# A minibinder against a P-type ATPase

The starting design, an 82-residue minibinder, laid one strand alongside a strand of its target and rested a helix on the neighboring hydrophobic surface. The target was a cation-transporting P-type ATPase from Enterobacteriaceae, possibly just one domain of it.

Target: MSTLQHIDGDARVLITGAPDVIFAMCREQMSRHGAVPFEAQYWEEEMARFARQGLRMVAAACKPASLDATTLNHEDLQEGLIFLGIAGMMDPPRPEAIDAIHACQTAGIRVKMITGDHPQTAMSIGQMLGITNSSQAMTGYQLEHMDDAELAKAAVEYDILPVPARSISCAW

Starting design: EEEVEEEIEVEEIEDDDDDDDDDDVRRYRLRRRRKDKDGRYIEENDNAIIVFLPHDEDLLDQFIEEVLKLMKEMLEELEEEE

In silico complex, binder last:
Amino acid sequence: MSTLQHIDGDARVLITGAPDVIFAMCREQMSRHGAVPFEAQYWEEEMARFARQGLRMVAAACKPASLDATTLNHEDLQEGLIFLGIAGMMDPPRPEAIDAIHACQTAGIRVKMITGDHPQTAMSIGQMLGITNSSQAMTGYQLEHMDDAELAKAAVEYDILPVPARSISCAW
Amino acid sequence: EEEVEEEIEVEEIEDDDDDDDDDDVRRYRLRRRRKDKDGRYIEENDNAIIVFLPHDEDLLDQFIEEVLKLMKEMLEELEEEE
């Protein structure tokens, strides 16, 4: 055995990775009373929620506490991990885009954002970019139910707009 | 020279009325807040949502640090794509 990365004193080593990789390695999950069987369907549904919001995901697990004495085994990952949770992360906007929007606004130009993202994700990105009205986002449903006069008014009010369907693209 | 203080806030997200289940999943929101030298908030953004099982505090803290590290790496990758 060439290397041991586990250090004495803490029996729990955090392991992170892509959710599908971590799921394949887990047989148990943590509970108030210790490790219990892994509830894969529950976590698949949570991942689906994050995916629908366009979030980047990472999952976390730890090794069973009994592995302190056996971390030198050649098959540590085959003993199964204890699942801890997941995180959904916002994809950060490029710094150049933030600077460009700021420059436009300094020049008196009101910047609008057209996006196919889920409204909550779009508002978060708009806040990071500095979009003037990032507290509301027009939905595709709203756009579908607007006539031309309503669309003209909404184009003034909203700064975060959906990607138009095939019949509405000329309005922007 | 202007100095900007950066602060990470972890806020637990409440679900429904009562949550007395034996095996509770907890949800947390990570927000980044930036303050100017006068203590005023300049920016507040939701950065991540964490769904986590009961644990000792060290594991959650480690995961939060890892998430923050990953988000910084994603930003640095975007800068290099110029």
């Amino acid at each position: 055995m060439s290397t041991l990365q586990h250090i004495d004193g803490d029996a729990r080593v955090l392991i992170t990775g892509a959710p599908d990789v971590i799921f394949a390695m887990c047989r148990e999950q943590m509970s108030r009373h210790g490790a219990v069987p892994f509830e894969a369907q529950y976590w698949e549904e949570e991942m689906a929620r994050f995916a629908r919001q366009g979030l980047r995901m990472v999952a976390a697990a730890c090794k069973p506490a009994s592995l302190d004495a056996t971390t030198l085994n050649h098959e540590d990952l085959q003993e199964g991990l204890i699942f801890l949770g997941i995180a959904g992360m916002m994809d950060p906007p490029r710094p150049e885009a933030i600077d460009a929007i700021h420059a436009c606004q300094t020049a008196g130009i009101r910047v609008k954002m057209i996006t196919g993202d889920h409204p909550q994700t779009a508002m978060s990105i708009g806040q990071m970019l500095g979009i003037t009205n990032s507290s509301q986002a027009m939905t595709g449903y709203q756009l579908e139910h607007m006539d031309d006069a309503e669309l003209a008014k909404a184009a003034v009010e909203y700064d975060i707009l959906p990607v138009p369907a095939r019949s509405i693209s000329c309005a922007w | 020279e202007e100095e900007v203080e950066e602060e990470i806030e972890v806020e637990e997200i409440e679900d429904d009325d009562d949550d007395d289940d034996d095996d509770d999943v907890r949800r947390y929101r990570l927000r980044r807040r930036r303050k100017d030298k006068d203590g005023r908030y300049i920016e507040e953004n939701d950065n991540a949502i964490i769904v986590f099982l009961p644990h000792d505090e060290d594991l959650l803290d480690q995961f939060i640090e890892e998430v923050l590290k990953l988000m910084k790496e994603m930003l640095e990758e975007l800068e290099e794509e110029e």

All structures and outcomes here came from computer prediction, and none was measured. Each mutant was built on the running best and compared with it.

## The paired strand and its surroundings

The first mutant combined Asp16→Glu, Asp46→Glu and Glu81→Gln. Asp16 had no steady contact, Asp46 grazed the target's Met90, Ser124 and Met128, and Glu81 formed a salt bridge with its Arg94. Predicted affinity was essentially unchanged, so the start remained the running best. Gln81 still hydrogen-bonded to Arg94, suggesting that its charge was dispensable.

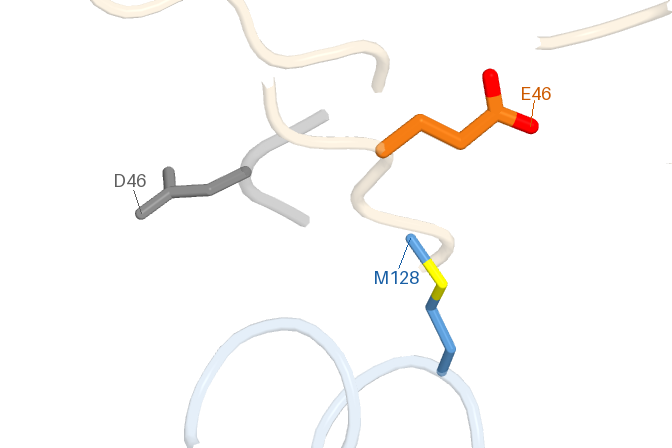
Asp46→Glu near the target's Met128, with the old binder overlaid on the new pose (old side chain gray, new orange, target blue). The close-ups each come from a single predicted structure, whose polar contacts are dashed; only those that persist from model to model count as bonds in the text.

Next came Ile49→Leu, Ile50→Ala and Leu59→Phe. Ile49 had packed against the target's Phe50, Ile50 had brushed its Ile86 and Ala87, and Leu59 had met its Arg12, Leu14 and Leu84. Computed binding went down. Phe59 added the target's Cys62 and Ala50 settled against Ala87, but Leu49 lost Phe50. Replacing two strand-favoring isoleucines may also have loosened the strand.

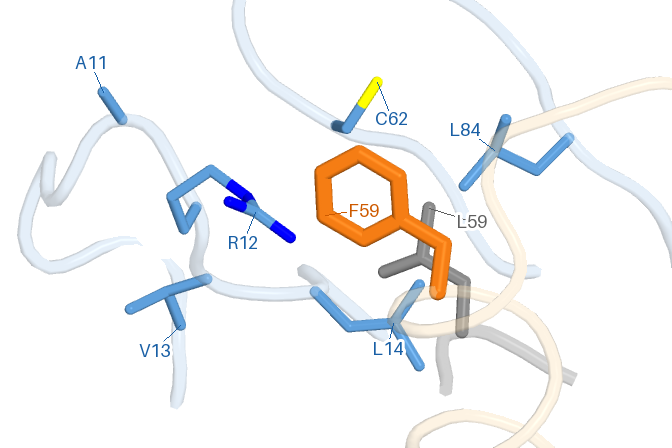
Leu59→Phe among the target's Arg12, Leu14, Cys62 and Leu84.

His55→Asp and Leu75→Gln replaced a loop residue without a steady partner and a helix residue just reaching the target's Pro92. This mutant scored level with the running best and was not kept. Asp55 gained a salt bridge to the target's Arg12, but exposed charge pairs often add little because water competes for them.

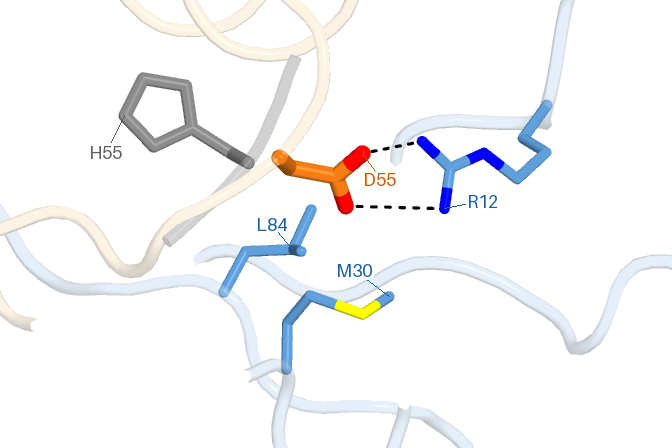
His55→Asp beside the target's Arg12, Met30 and Leu84.

Ala48→Arg and Gln62→Met altered residues resting on the target's Met89 and Leu14, respectively. The pair was predicted to destabilize the complex. Met62 additionally reached the target's Gln5 and Ile7, and Arg48 hydrogen-bonded to its Met90 backbone. However, the binder's Asn47 lost its own backbone bond to Met90, so strand pairing may have suffered.

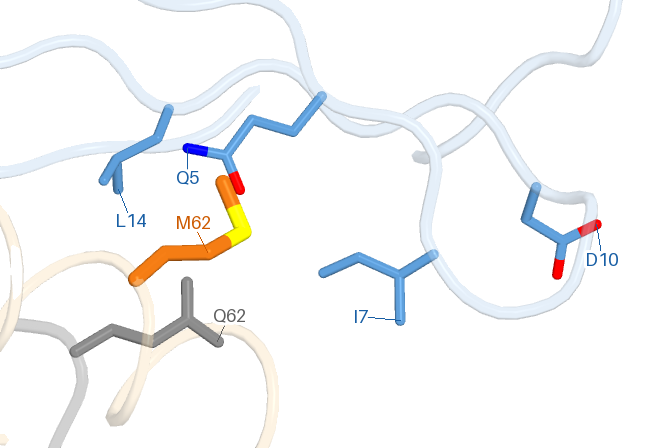
Gln62→Met near the target's Gln5, Ile7 and Leu14.

## The patch around the target's Trp43

Another mutant carried Ala48→Leu, Leu53→Asn and Glu79→Leu. Ala48 had touched the target's Met89, and Glu79 had grazed its Pro95. Leu53 had nestled among the target's Gln29, Met30, Trp43, Phe83 and Leu84, bonding backbone to backbone with Leu84. Predicted affinity fell sharply. The pose shifted, Leu48 paired with the target's Gly88, and Asn53 made only a hydrogen bond to the Met30 backbone. A small polar residue was probably a poor substitute in this oily patch.

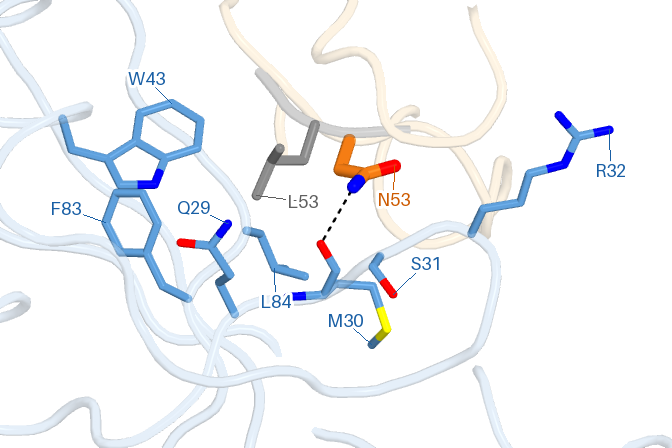
Leu53→Asn with the target's Gln29, Met30, Trp43, Phe83 and Leu84.

Leu53→Lys changed the same residue, alongside Glu44→Leu at a position with no steady contact. The mutant scored below the running best. Leu44 only skimmed the target's Met128. Lys53 kept the backbone bond and the packing on Met30 and Trp43, but lost the rest. Its carbon chain plausibly replaced part of leucine's hydrophobic surface.

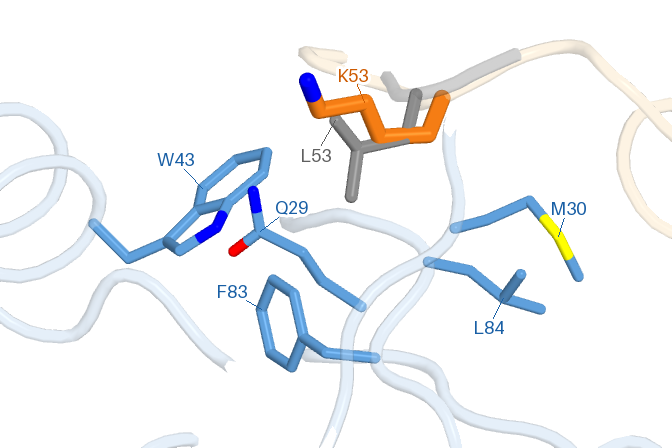
Leu53→Lys among the target's Met30, Trp43, Phe83 and Leu84.

## The strands and their flanks

Ile50→Lys and Glu81→Phe replaced a light contact with the target's Ile86 and Ala87 and the salt bridge to its Arg94. Computed binding dropped steeply, and no reliable pose emerged. A charge in the middle of the paired strand may have been costly, though there were no contacts to confirm it.

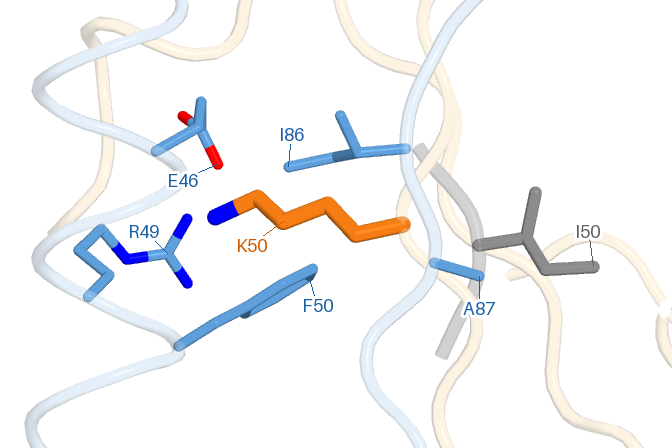
Ile50→Lys, overlaid on the earlier pose, near the target's Phe50, Ile86 and Ala87.

Asp24→Glu, Arg27→Trp and Pro54→Val came together. Asp24 had formed a salt bridge with the target's Arg32, and Pro54 had leaned on its Ser31 and Arg32. Arg27 had a hydrogen bond to the target's Tyr42 and a salt bridge to its Glu46. Predicted affinity was far lower, and the binder could not be placed with confidence. Tryptophan cannot make that salt bridge, but any of the three changes could have contributed.

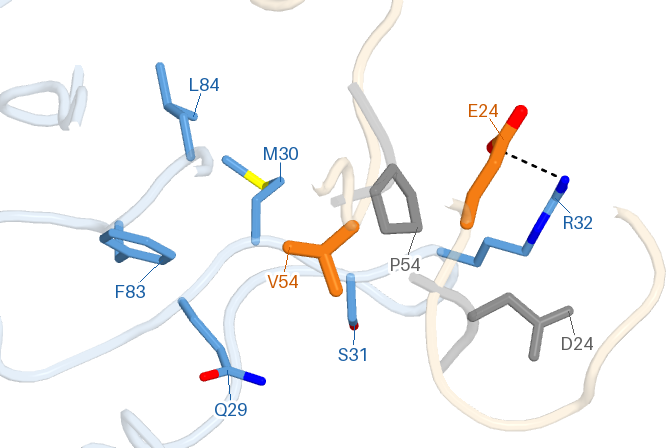
Pro54→Val and Asp24→Glu near the target's Met30, Ser31 and Arg32.

## The target's loop after Met89

Ala48→His, Leu75→Ile and Glu82→Lys changed residues that sat on the target's Met89, grazed its Pro92 and lay near its like-charged Glu96, respectively. The mutant scored below the running best. His48 bonded to the target's Met90 backbone, while the binder's Asn47 lost that pairing and its Met74 left Pro92. As with Arg48 earlier, a bulkier residue may have disrupted the existing strand alignment.

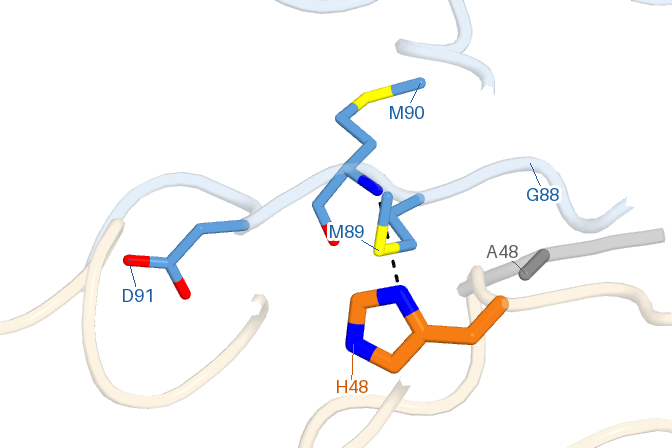
Ala48→His beside the target's Gly88, Met89, Met90 and Asp91.

The next mutant held Glu44→Gln, Leu78→His and Glu79→Gln. Glu44 had no steady partner, Leu78 packed against the target's Pro92 and Arg94, and Glu79 brushed its Pro95. Computed binding held steady, leaving the start as the running best. His78 stayed on Pro92 and hydrogen-bonded to the target's Asp91, perhaps offsetting the lost Arg94 packing.

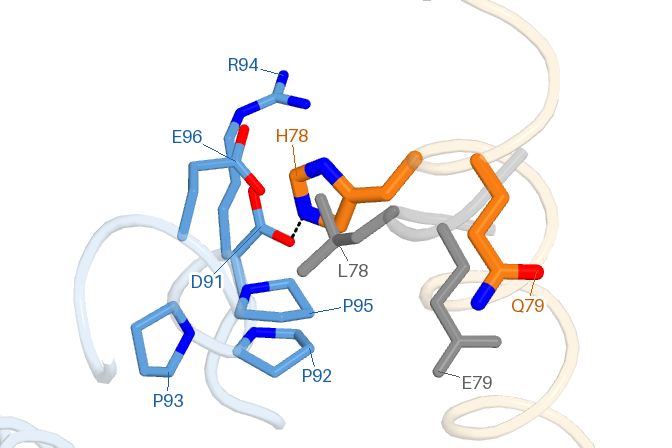
Leu78→His and Glu79→Gln along the target's Asp91, Pro92, Arg94 and Pro95.

Three neighbors then changed together: Asp46→Glu, Asn47→Ala and Ala48→Arg. Asp46 had grazed the target's Met90, Ser124 and Met128, Asn47 had paired with its Met90 backbone, and Ala48 had touched its Met89. Predicted affinity rose, and this mutant became the running best.

The pose shifted. The binder's Glu46 now paired with Met90, and Ala47 sat on Met89. Arg48 paired with the target's Gly88, packed against its Phe50 and hydrogen-bonded to its Ser124. The strand had apparently slid by one residue, again placing alanine against Met89 while giving arginine a site suited to both its carbon chain and its polar tip. Glu46 and Arg48 had each appeared in earlier mutants without a gain, so the combination probably mattered.

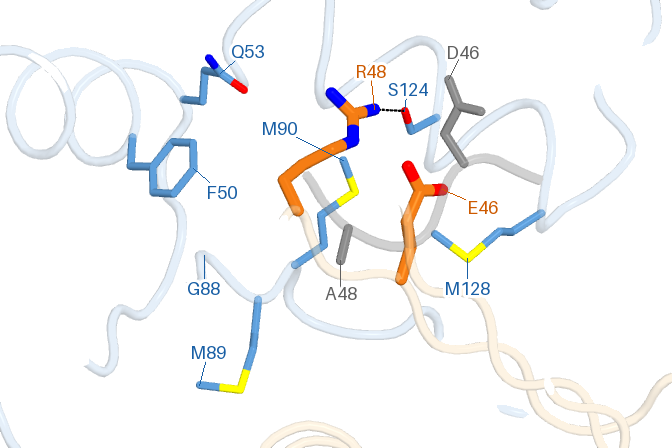
Ala48→Arg and Asp46→Glu with the target's Phe50, Gly88, Met90, Ser124 and Met128.

## The strand's ends and the helix

Glu1→Asn and Phe52→Pro followed. Glu1 had no steady contact. In the shifted pose, Phe52 lay on the target's Gln29, Met30 and Trp43 and paired with its Leu84 backbone. The changes were predicted to stabilize the complex, and both joined the running best. Asn1 remained free. Pro52, which lacks a backbone NH, lost the pairing but packed against Trp43, Phe83 and Leu84, while the binder's Ile50 gained packing on the target's Ile86. The compact ring may have seated the strand's end better.

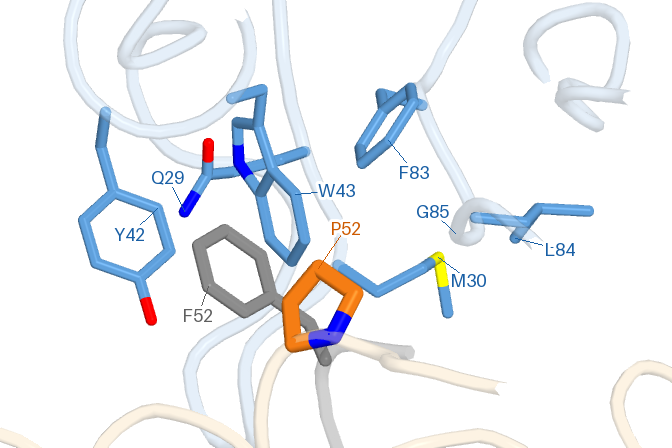
Phe52→Pro among the target's Trp43, Phe83 and Leu84.

Val25→Phe and Met74→Val were tried next. Val25 had rested on the target's Tyr42 and Trp43, and Met74 had spanned its Arg56, Met89, Asp91 and Pro92. Computed binding went down. Phe25 kept the same partners, but Val74 retained only Arg56, probably lacking methionine's reach and flexibility.

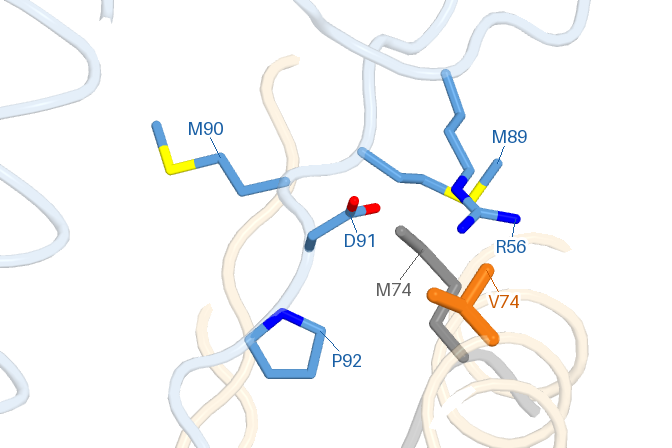
Met74→Val near the target's Arg56, Met89, Asp91 and Pro92.

Ala47→Asn restored the original residue against the target's Met89, while Asp56→Ile replaced one that grazed its Met30. This mutant scored far below the running best. Ile56 found no steady partner. Asn47 hydrogen-bonded to the Met89 and Met90 backbones, but the binder's Glu46 and Ile50 lost packing, and its Arg27 lost the bond to the target's Tyr42. Asparagine may have fitted the shifted strand poorly, although Ile56 could share the blame.

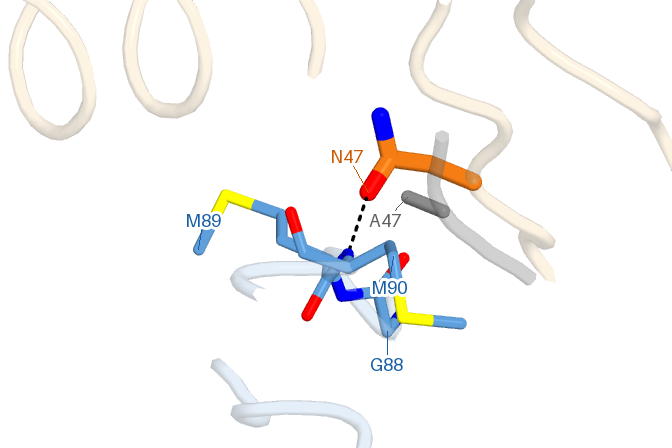
Ala47→Asn beside the target's Gly88, Met89 and Met90.

Phe63→Lys and Met74→Leu both altered the helix. Phe63 had covered the target's Ala60, Gly85, Ile86 and Ala87, and Met74 had bridged its Arg56, Met89, Asp91 and Pro92. Predicted affinity plunged, with no trustworthy pose. Putting a charge on that nonpolar surface was a likely cause, though branched Leu74 may also have fitted poorly.

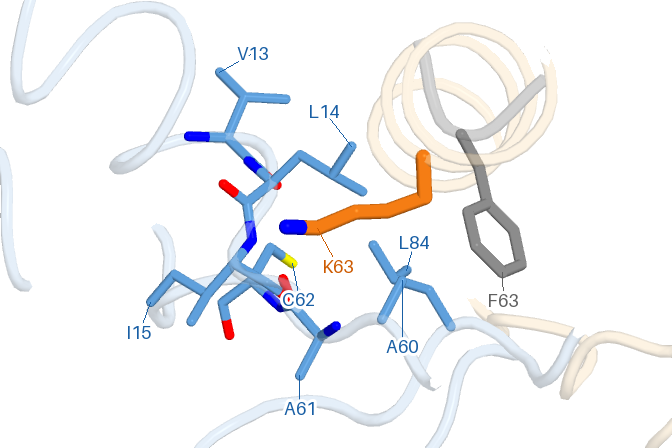
Phe63→Lys, overlaid on the earlier pose, near the target's Leu14, Ala60, Cys62 and Leu84.

## What this target wants

The best design carried Glu1→Asn, Asp46→Glu, Asn47→Ala, Ala48→Arg and Phe52→Pro. It scored far above the start, with a confidently predicted interface.

Final design: NEEVEEEIEVEEIEDDDDDDDDDDVRRYRLRRRRKDKDGRYIEENEARIIVPLPHDEDLLDQFIEEVLKLMKEMLEELEEEE

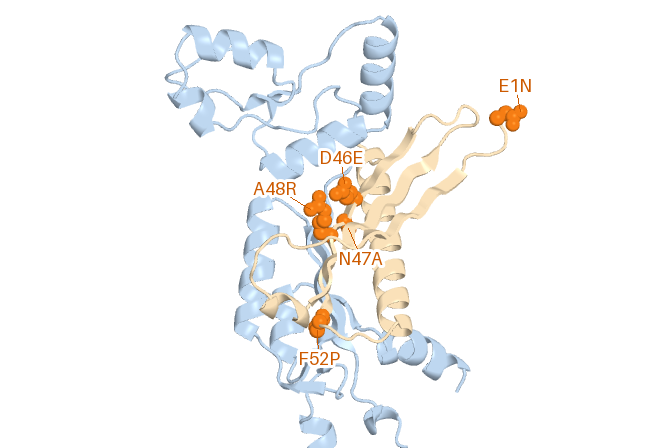
The whole final complex, with the target pale blue, the binder pale orange and changed side chains as orange spheres.

The predictions favored a strand paired through binder positions 46, 48 and 50 with the target's Met90, Gly88 and Ile86. Along it, they favored small Ala47 against the target's Met89, long Arg48 reaching its Phe50 and Ser124, and nonpolar Ile50 and Pro52 against its Trp43. Beside the strand, the binder's Arg27 met the target's Tyr42 and Glu46. The helix supplied aromatic Phe63 over the target's Ala60 and Ala87, with Val67, Leu70, Met71 and flexible Met74 around its Met89.

The predictions argued against polar or charged residues on these hydrophobic patches, shortening Met74, and relying on extra contacts at the rim. Because every mutant combined changes, these preferences remained inferences, and each depended on how the strand was aligned.